# Editing a minibinder against DNA polymerase V

The target was DNA polymerase V from Endozoicomonadaceae, possibly a single domain of it.

Target sequence: MKLVPLIPELKPVKYPYYRSPAACGFVSPAADYLQETLSLDQLLIRHPAATFFARAQGQSMEGAGIFNEDILIIDRSLTPKSGDVVIALLDGELIVKRLVYRESKPVLQSENPDYPPIVLDSEQNLDVWGVVTEVVHHLR

Starting binder sequence: QSPYADHTRVEFLPNPLYPDFDAASVRVGDRYTAYYRIRGRPERRELSSAREVVELFDEMARLRLEAERQ

A model of the two together, with the target as the first chain:
């Protein structure tokens, strides 16, 4: 079955940050103040209606920089492609994996050598729910 | 018992950008409890599978889009 995004075209969110004063084309102190703010949701979230947050639990993705209790930003509107970190529905579990293709077959692999890759016979056995686009890792 | 039970899994958190159509889930054993809002009204549902959780979340995304068009 071909994966079709559940959510049709979404309008991109504008991120007014890091604007050079020279890009304004005239001198305006009020315009410079309006460009000083950065919103993390505006920076990190491309498709807000299709965005979900989740807490990761486990150690099988550590090689991708995803650790236990990390926050994941998941975009349900993206079509998964080779190299993406995805949320896959496997045997009744919602599991974080890296999707790659080997010999045109989808492979769901962990980023931890203790967890062997899962080779699927065809894309019709692949059940990807969403693409992980960001990881928020707490250092403290 | 799933062979993937010790793999990295997820537990869904609220999305504060959509307080009127928000959803989160907690897993206890083999069951899920979903906490969500429809037009600001809080709801709670017991679900028996991860598939039911993601189907609810897909409906929440659809409702978010409908609300934005209106």
């Amino acid at each position: 079955m071909k994966l079709v995004p559940l959510i049709p075209e979404l309008k991109p969110v504008k991120y007014p940050y890091y604007r050079s004063p020279a890009a304004c084309g005239f001198v305006s102190p009020a315009a410079d103040y309006l460009q000083e703010t950065l919103s993390l949701d505006q920076l990190l979230i491309r498709h807000p209606a299709a965005t979900f947050f989740a807490r990761a639990q486990g150690q099988s993705m550590e090689g991708a920089g995803i650790f236990n209790e990390d926050i994941l930003i998941i975009d349900r509107s993206l079509t998964p492609k080779s190299g993406d970190v995805v949320i896959a529905l496997l045997d009744g579990e919602l599991i974080v994996k890296r999707l790659v293709y080997r010999e045109s077959k989808p492979v769901l692999q962990s980023e931890n050598p203790d967890y062997p890759p899962i080779v699927l016979d065809s894309e019709q056995n692949l059940d990807v729910w969403g693409v992980v686009t960001e990881v928020v890792h707490h250092l403290r | 018992q799933s062979p993937y039970a010790d793999h990295t899994r997820v537990e869904f958190l609220p999305n504060p950008l959509y307080p009127d159509f928000d959803a989160a889930s907690v897993r206890v054993g083999d069951r899920y409890t979903a906490y969500y809002r429809i037009r600001g009204r809080p709801e709670r549902r017991e679900l028996s599978s991860a598939r039911e959780v993601v189907e609810l979340f897909d409906e929440m995304a659809r409702l978010r889009l409908e609300a934005e068009r209106q």

All structures and binding effects described here were computed rather than measured, so however reasonable they seem, they remain predictions.

## Trial 1: P3->K

With the edit P3->K, in the binder's N-terminal loop, predicted affinity rose. Proline had rested against target D91, whereas lysine hydrogen-bonded to it through the backbone, and binder S2 gained a hydrogen bond to the D91 backbone. No salt bridge appeared, so the benefit probably came from replacing proline, which lacks an amide hydrogen, rather than from adding charge. This variant became the parent sequence.

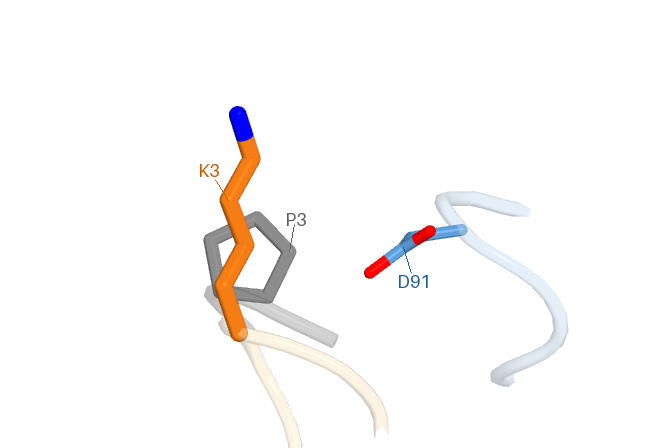
P3->K beside target D91, with the old side chain in gray, the new one in orange and target residues in blue. Each close-up shows one of several predicted models, with close polar atoms joined by dashes; the discussion ignores those that don't recur across predictions.

## Trial 2: R37->Q

The edit R37->Q, in the binder's third strand, left predicted affinity essentially unchanged. Neither arginine nor glutamine made lasting contact with the target, which may explain why the charge mattered little. The parent sequence was retained.

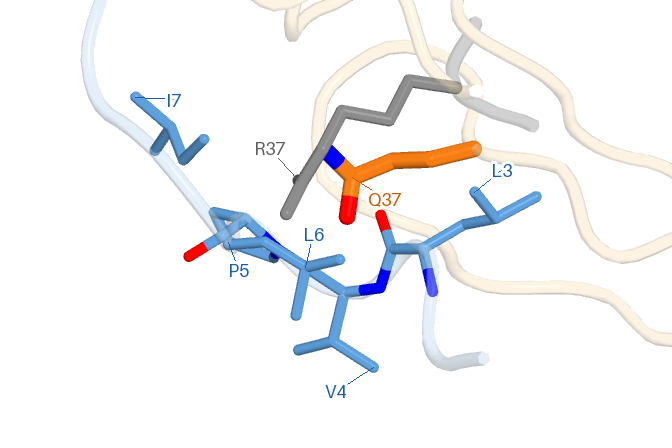
R37->Q with target residues L3, V4, P5, L6 and I7.

## Trial 3: D6->I

The loop edit D6->I came out level in the prediction. Aspartate had only grazed target Y115, while the hydrophobic isoleucine settled against it. Binder H7 and T8 also gained packing, but the hydrogen bond from binder K3 to target D91 disappeared, along with some nearby packing. Gains and losses may have cancelled, and the edit was dropped.

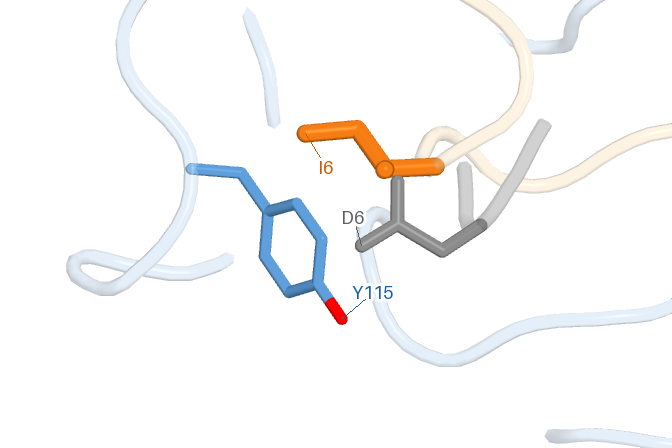
D6->I beside target Y115.

## Trial 4: F12->R

The variant carrying F12->R, in the binder's first strand, underperformed badly in silico. Phenylalanine had occupied a hydrophobic patch formed by target F52, A54, L94 and W129. With arginine, the complex could not be modelled reliably, so its contacts were unknown. Placing a charge among these nonpolar groups was probably costly. F12 was kept.

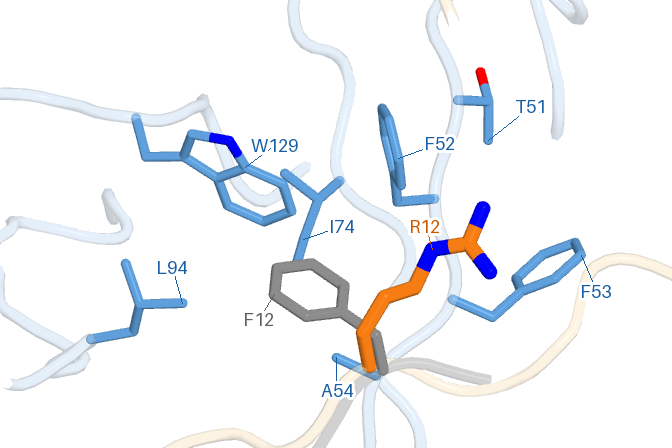
F12->R with target T51, F52, F53, A54, I74, L94 and W129.

## Trial 5: L13->I

The predicted effect of L13->I, just past the first strand, was neutral. Isoleucine preserved the backbone hydrogen bond with target F53 and the packing against F53, A54 and I71, losing touch with R55. Either hydrophobic isomer seemed to serve, and leucine stayed.

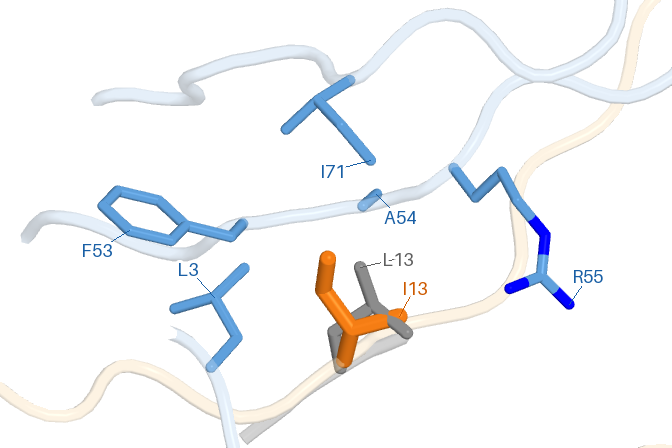
L13->I with target L3, F53, A54, R55 and I71.

## Trial 6: D6->F

Introducing D6->F made no appreciable difference to predicted binding. Despite its aromatic ring, phenylalanine merely brushed target Y115, as aspartate had. Together with the isoleucine result, this suggested that position 6 contributed little. The parent sequence stood.

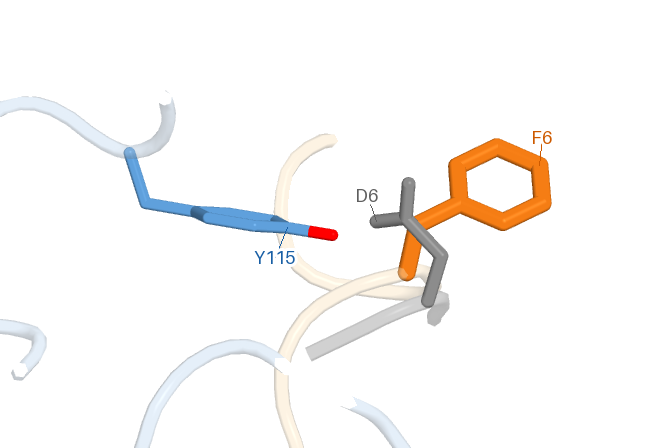
D6->F next to target Y115.

## Trial 7: A61->L

The edit A61->L, in the binder's helix, was predicted to boost binding. Alanine had touched target F52, whereas leucine reached target A49, A50 and R76. The longer hydrophobic side chain probably filled space that a methyl group left open, outweighing some packing lost at binder F12 and P16. The parent sequence now carried both P3->K and A61->L.

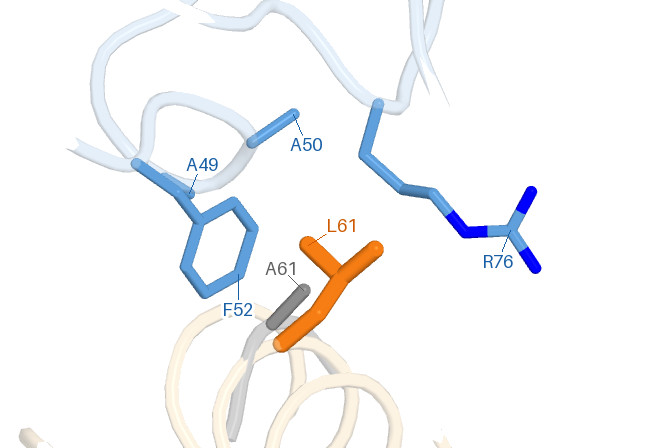
A61->L among target A49, A50, F52 and R76.

## Trial 8: R64->M

Predicted affinity fell sharply with R64->M, one helical turn further along. Arginine had hydrogen-bonded to the backbone of target A49 and T51 while lying against A49 and F52. Methionine retained only the A49 packing, and binder F57 and L61 lost their respective contacts with target W129 and R76. Methionine's side chain cannot donate hydrogen bonds to backbone carbonyls, which likely accounted for part of the drop. The edit was discarded.

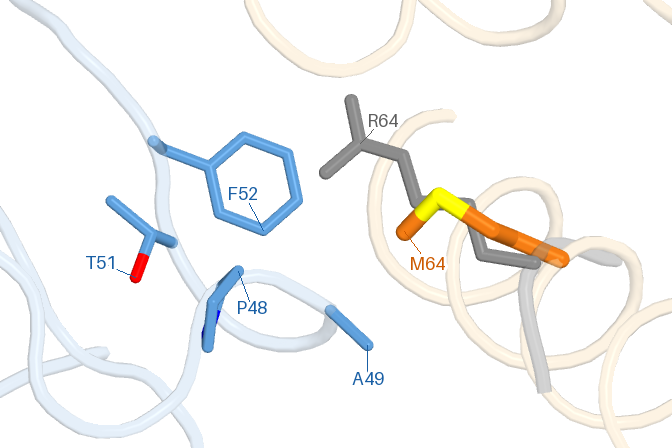
R64->M with target P48, A49, T51 and F52.

## Trial 9: R64->I

The edit R64->I came out behind in the prediction, though by less than methionine had. Isoleucine also touched only target A49, giving up the hydrogen bonds and the F52 contact. Both results suggested that nonpolar bulk could not replace arginine's polar tip, although the contacts did not clearly explain the difference in severity. R64 remained.

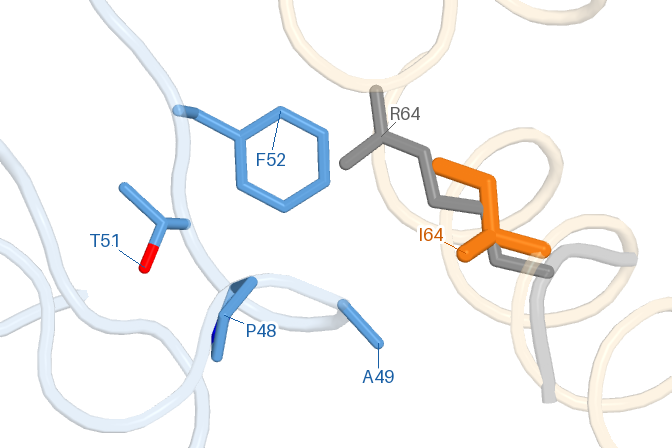
R64->I with target P48, A49, T51 and F52.

## Trial 10: V10->P

With V10->P, in the first strand, predicted affinity held steady. Valine had nestled against target A54, I87 and L94 and formed a backbone hydrogen bond with L94. Proline lost that bond and the A54 contact, but kept hydrophobic packing with I87 and L94 and added I95. The binder's N-terminus also rearranged, with K3 forming a salt bridge to target D91. These changes may have offset the missing bond, but the edit was not adopted.

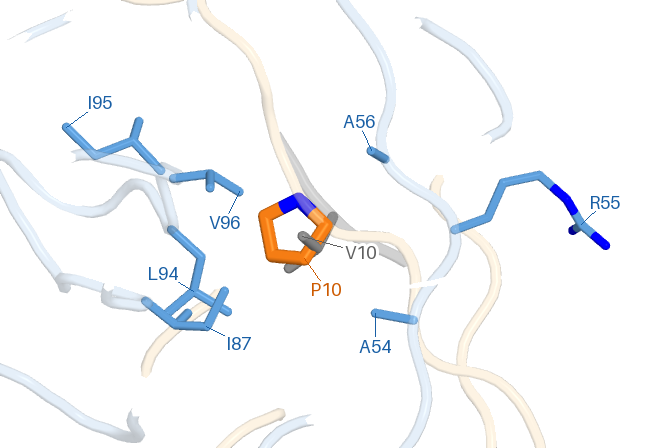
V10->P with target A54, R55, A56, I87, L94, I95 and V96.

## Trial 11: D58->K

The predicted effect of the helix edit D58->K was strongly negative. Aspartate had formed a salt bridge with target R76 and a hydrogen bond with target W129. Lysine made neither and scarcely reached R76, while binder F12 lost contact with target F52. Reversing the charge presumably replaced attraction with repulsion and removed the acceptor for the tryptophan's indole NH. D58 was preserved.

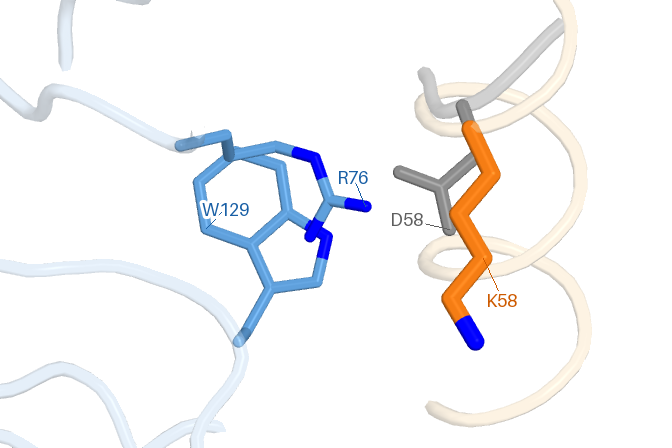
D58->K beside target R76 and W129.

## Trial 12: P14->L

The loop edit P14->L performed on a par with the parent sequence in silico. Both proline and leucine made only glancing contact with target F53, so the larger side chain apparently found nothing more to bury. It was not carried forward.

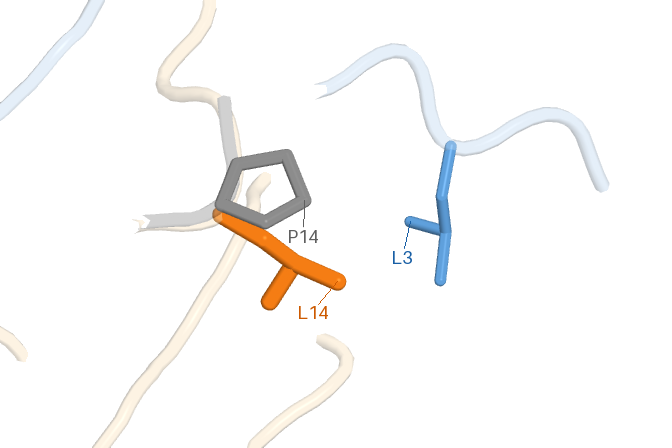
P14->L with target L3.

## Trial 13: K3->S

Predicted affinity hardly moved with K3->S. Serine made the same backbone hydrogen bond to target D91 as lysine, despite being short and uncharged. This supported the inference that the backbone mattered more than the side chain at position 3. Lysine stayed in place.

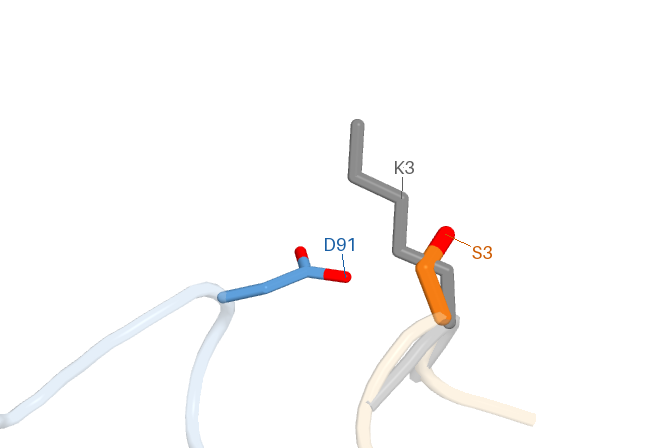
K3->S beside target D91.

## Trial 14: F57->M

The variant with F57->M, in the helix, outperformed the parent sequence in silico. Methionine lay against target F52 and W129, just as phenylalanine had, and binder R51 lost its contact with target L89. These contacts did not explain the gain, though a flexible side chain may have fitted the aromatic rings more comfortably. The edit joined P3->K and A61->L in the new parent sequence.

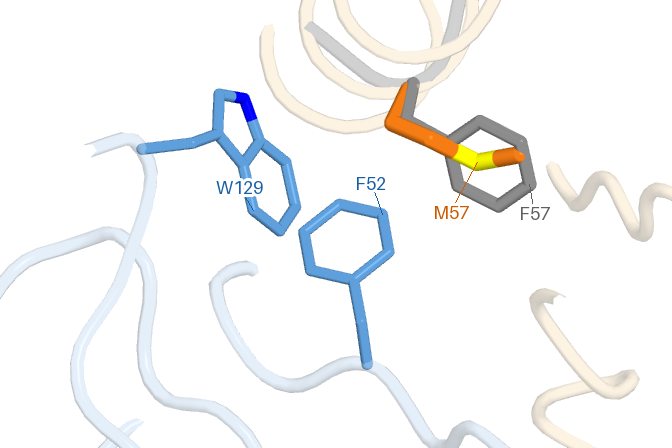
F57->M with target F52 and W129, the old binder overlaid on the new pose.

## Trial 15: H7->Y

The edit H7->Y, in the N-terminal loop, finished even in the prediction. Tyrosine kept histidine's packing against target I95, K97 and Y115, but hydrogen-bonded to the backbone of target P116 instead of to K97. One polar contact seemingly substituted for another, and the parent sequence was unchanged.

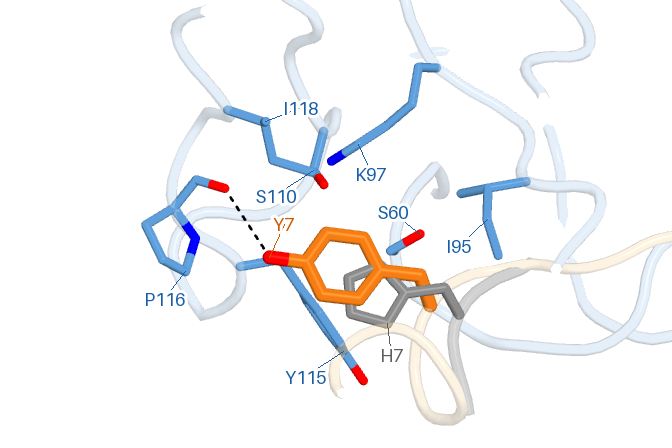
H7->Y with target S60, I95, K97, S110, Y115, P116 and I118.

## Trial 16: H7->Q

Making the edit H7->Q neither raised nor lowered predicted affinity appreciably. Glutamine stayed against target I95 and K97 and kept the K97 hydrogen bond, trading the Y115 packing for a hydrogen bond to target S110. An aromatic ring thus appeared dispensable at this site. Histidine was retained.

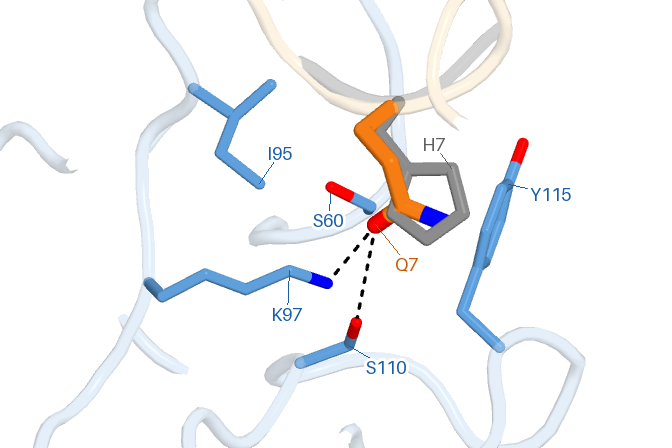
H7->Q with target S60, I95, K97, S110 and Y115.

## Trial 17: L13->I

Applied to the updated parent sequence, L13->I again had no clear predicted effect. Isoleucine reproduced leucine's backbone hydrogen bond with target F53 and its packing against F53, A54, I71 and, this time, R55. The site appeared to accept either shape, and the edit was set aside.

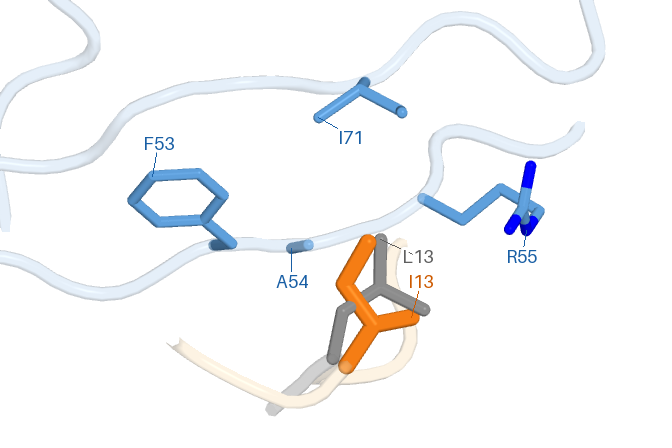
L13->I with target F53, A54, R55 and I71.

## The final design

The best design combined P3->K, A61->L and F57->M. It came out far ahead of the starting design in the prediction, and its interface was modelled with confidence.

Final binder sequence: QSKYADHTRVEFLPNPLYPDFDAASVRVGDRYTAYYRIRGRPERRELSSAREVVELMDEMLRLRLEAERQ

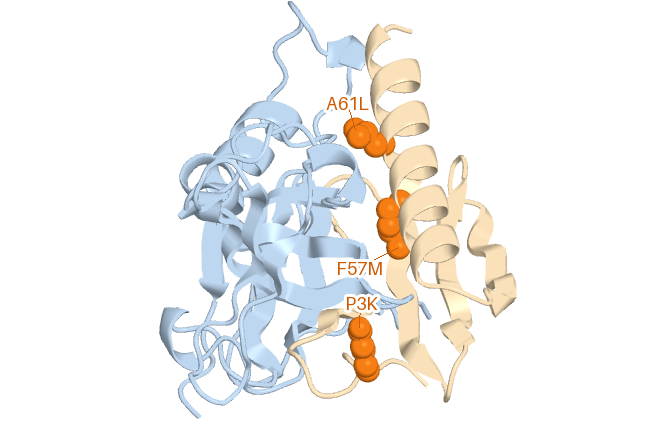
The whole final complex, with the target in pale blue, the binder in pale orange and side chains that differ from the start as orange spheres.

## What the predictions favored for this target

The modelled interface rested on an extended binder segment and a helix. Binder residues T8 to L13 made backbone hydrogen bonds with target V96, Q57, L94, R55 and F53, while hydrophobic side chains at positions 10 and 13 covered the adjoining surface. Proline was tolerated at position 10 and isoleucine at position 13, neither with a predicted gain.

Around target F52 and W129, the predictions favored nonpolar side chains: phenylalanine at binder position 12, and methionine over phenylalanine at 57. Nearby, leucine was preferred to alanine at 61, where it reached target A49, A50 and R76. Beside this hydrophobic core, they favored specific polar partners, namely aspartate at binder position 58 for target R76 and W129, and arginine at 64 for the backbone of target A49 and T51.

Near target D91, lysine and serine served about equally at binder position 3, probably because both offered the amide hydrogen that proline lacked. Position 7 accepted histidine, tyrosine or glutamine, each able to pack and hydrogen-bond, while the edits tried at 6, 14 and 37 changed little. The predictions argued most clearly against a charged arginine in place of binder F12, a positive charge at 58, and nonpolar replacements for R64.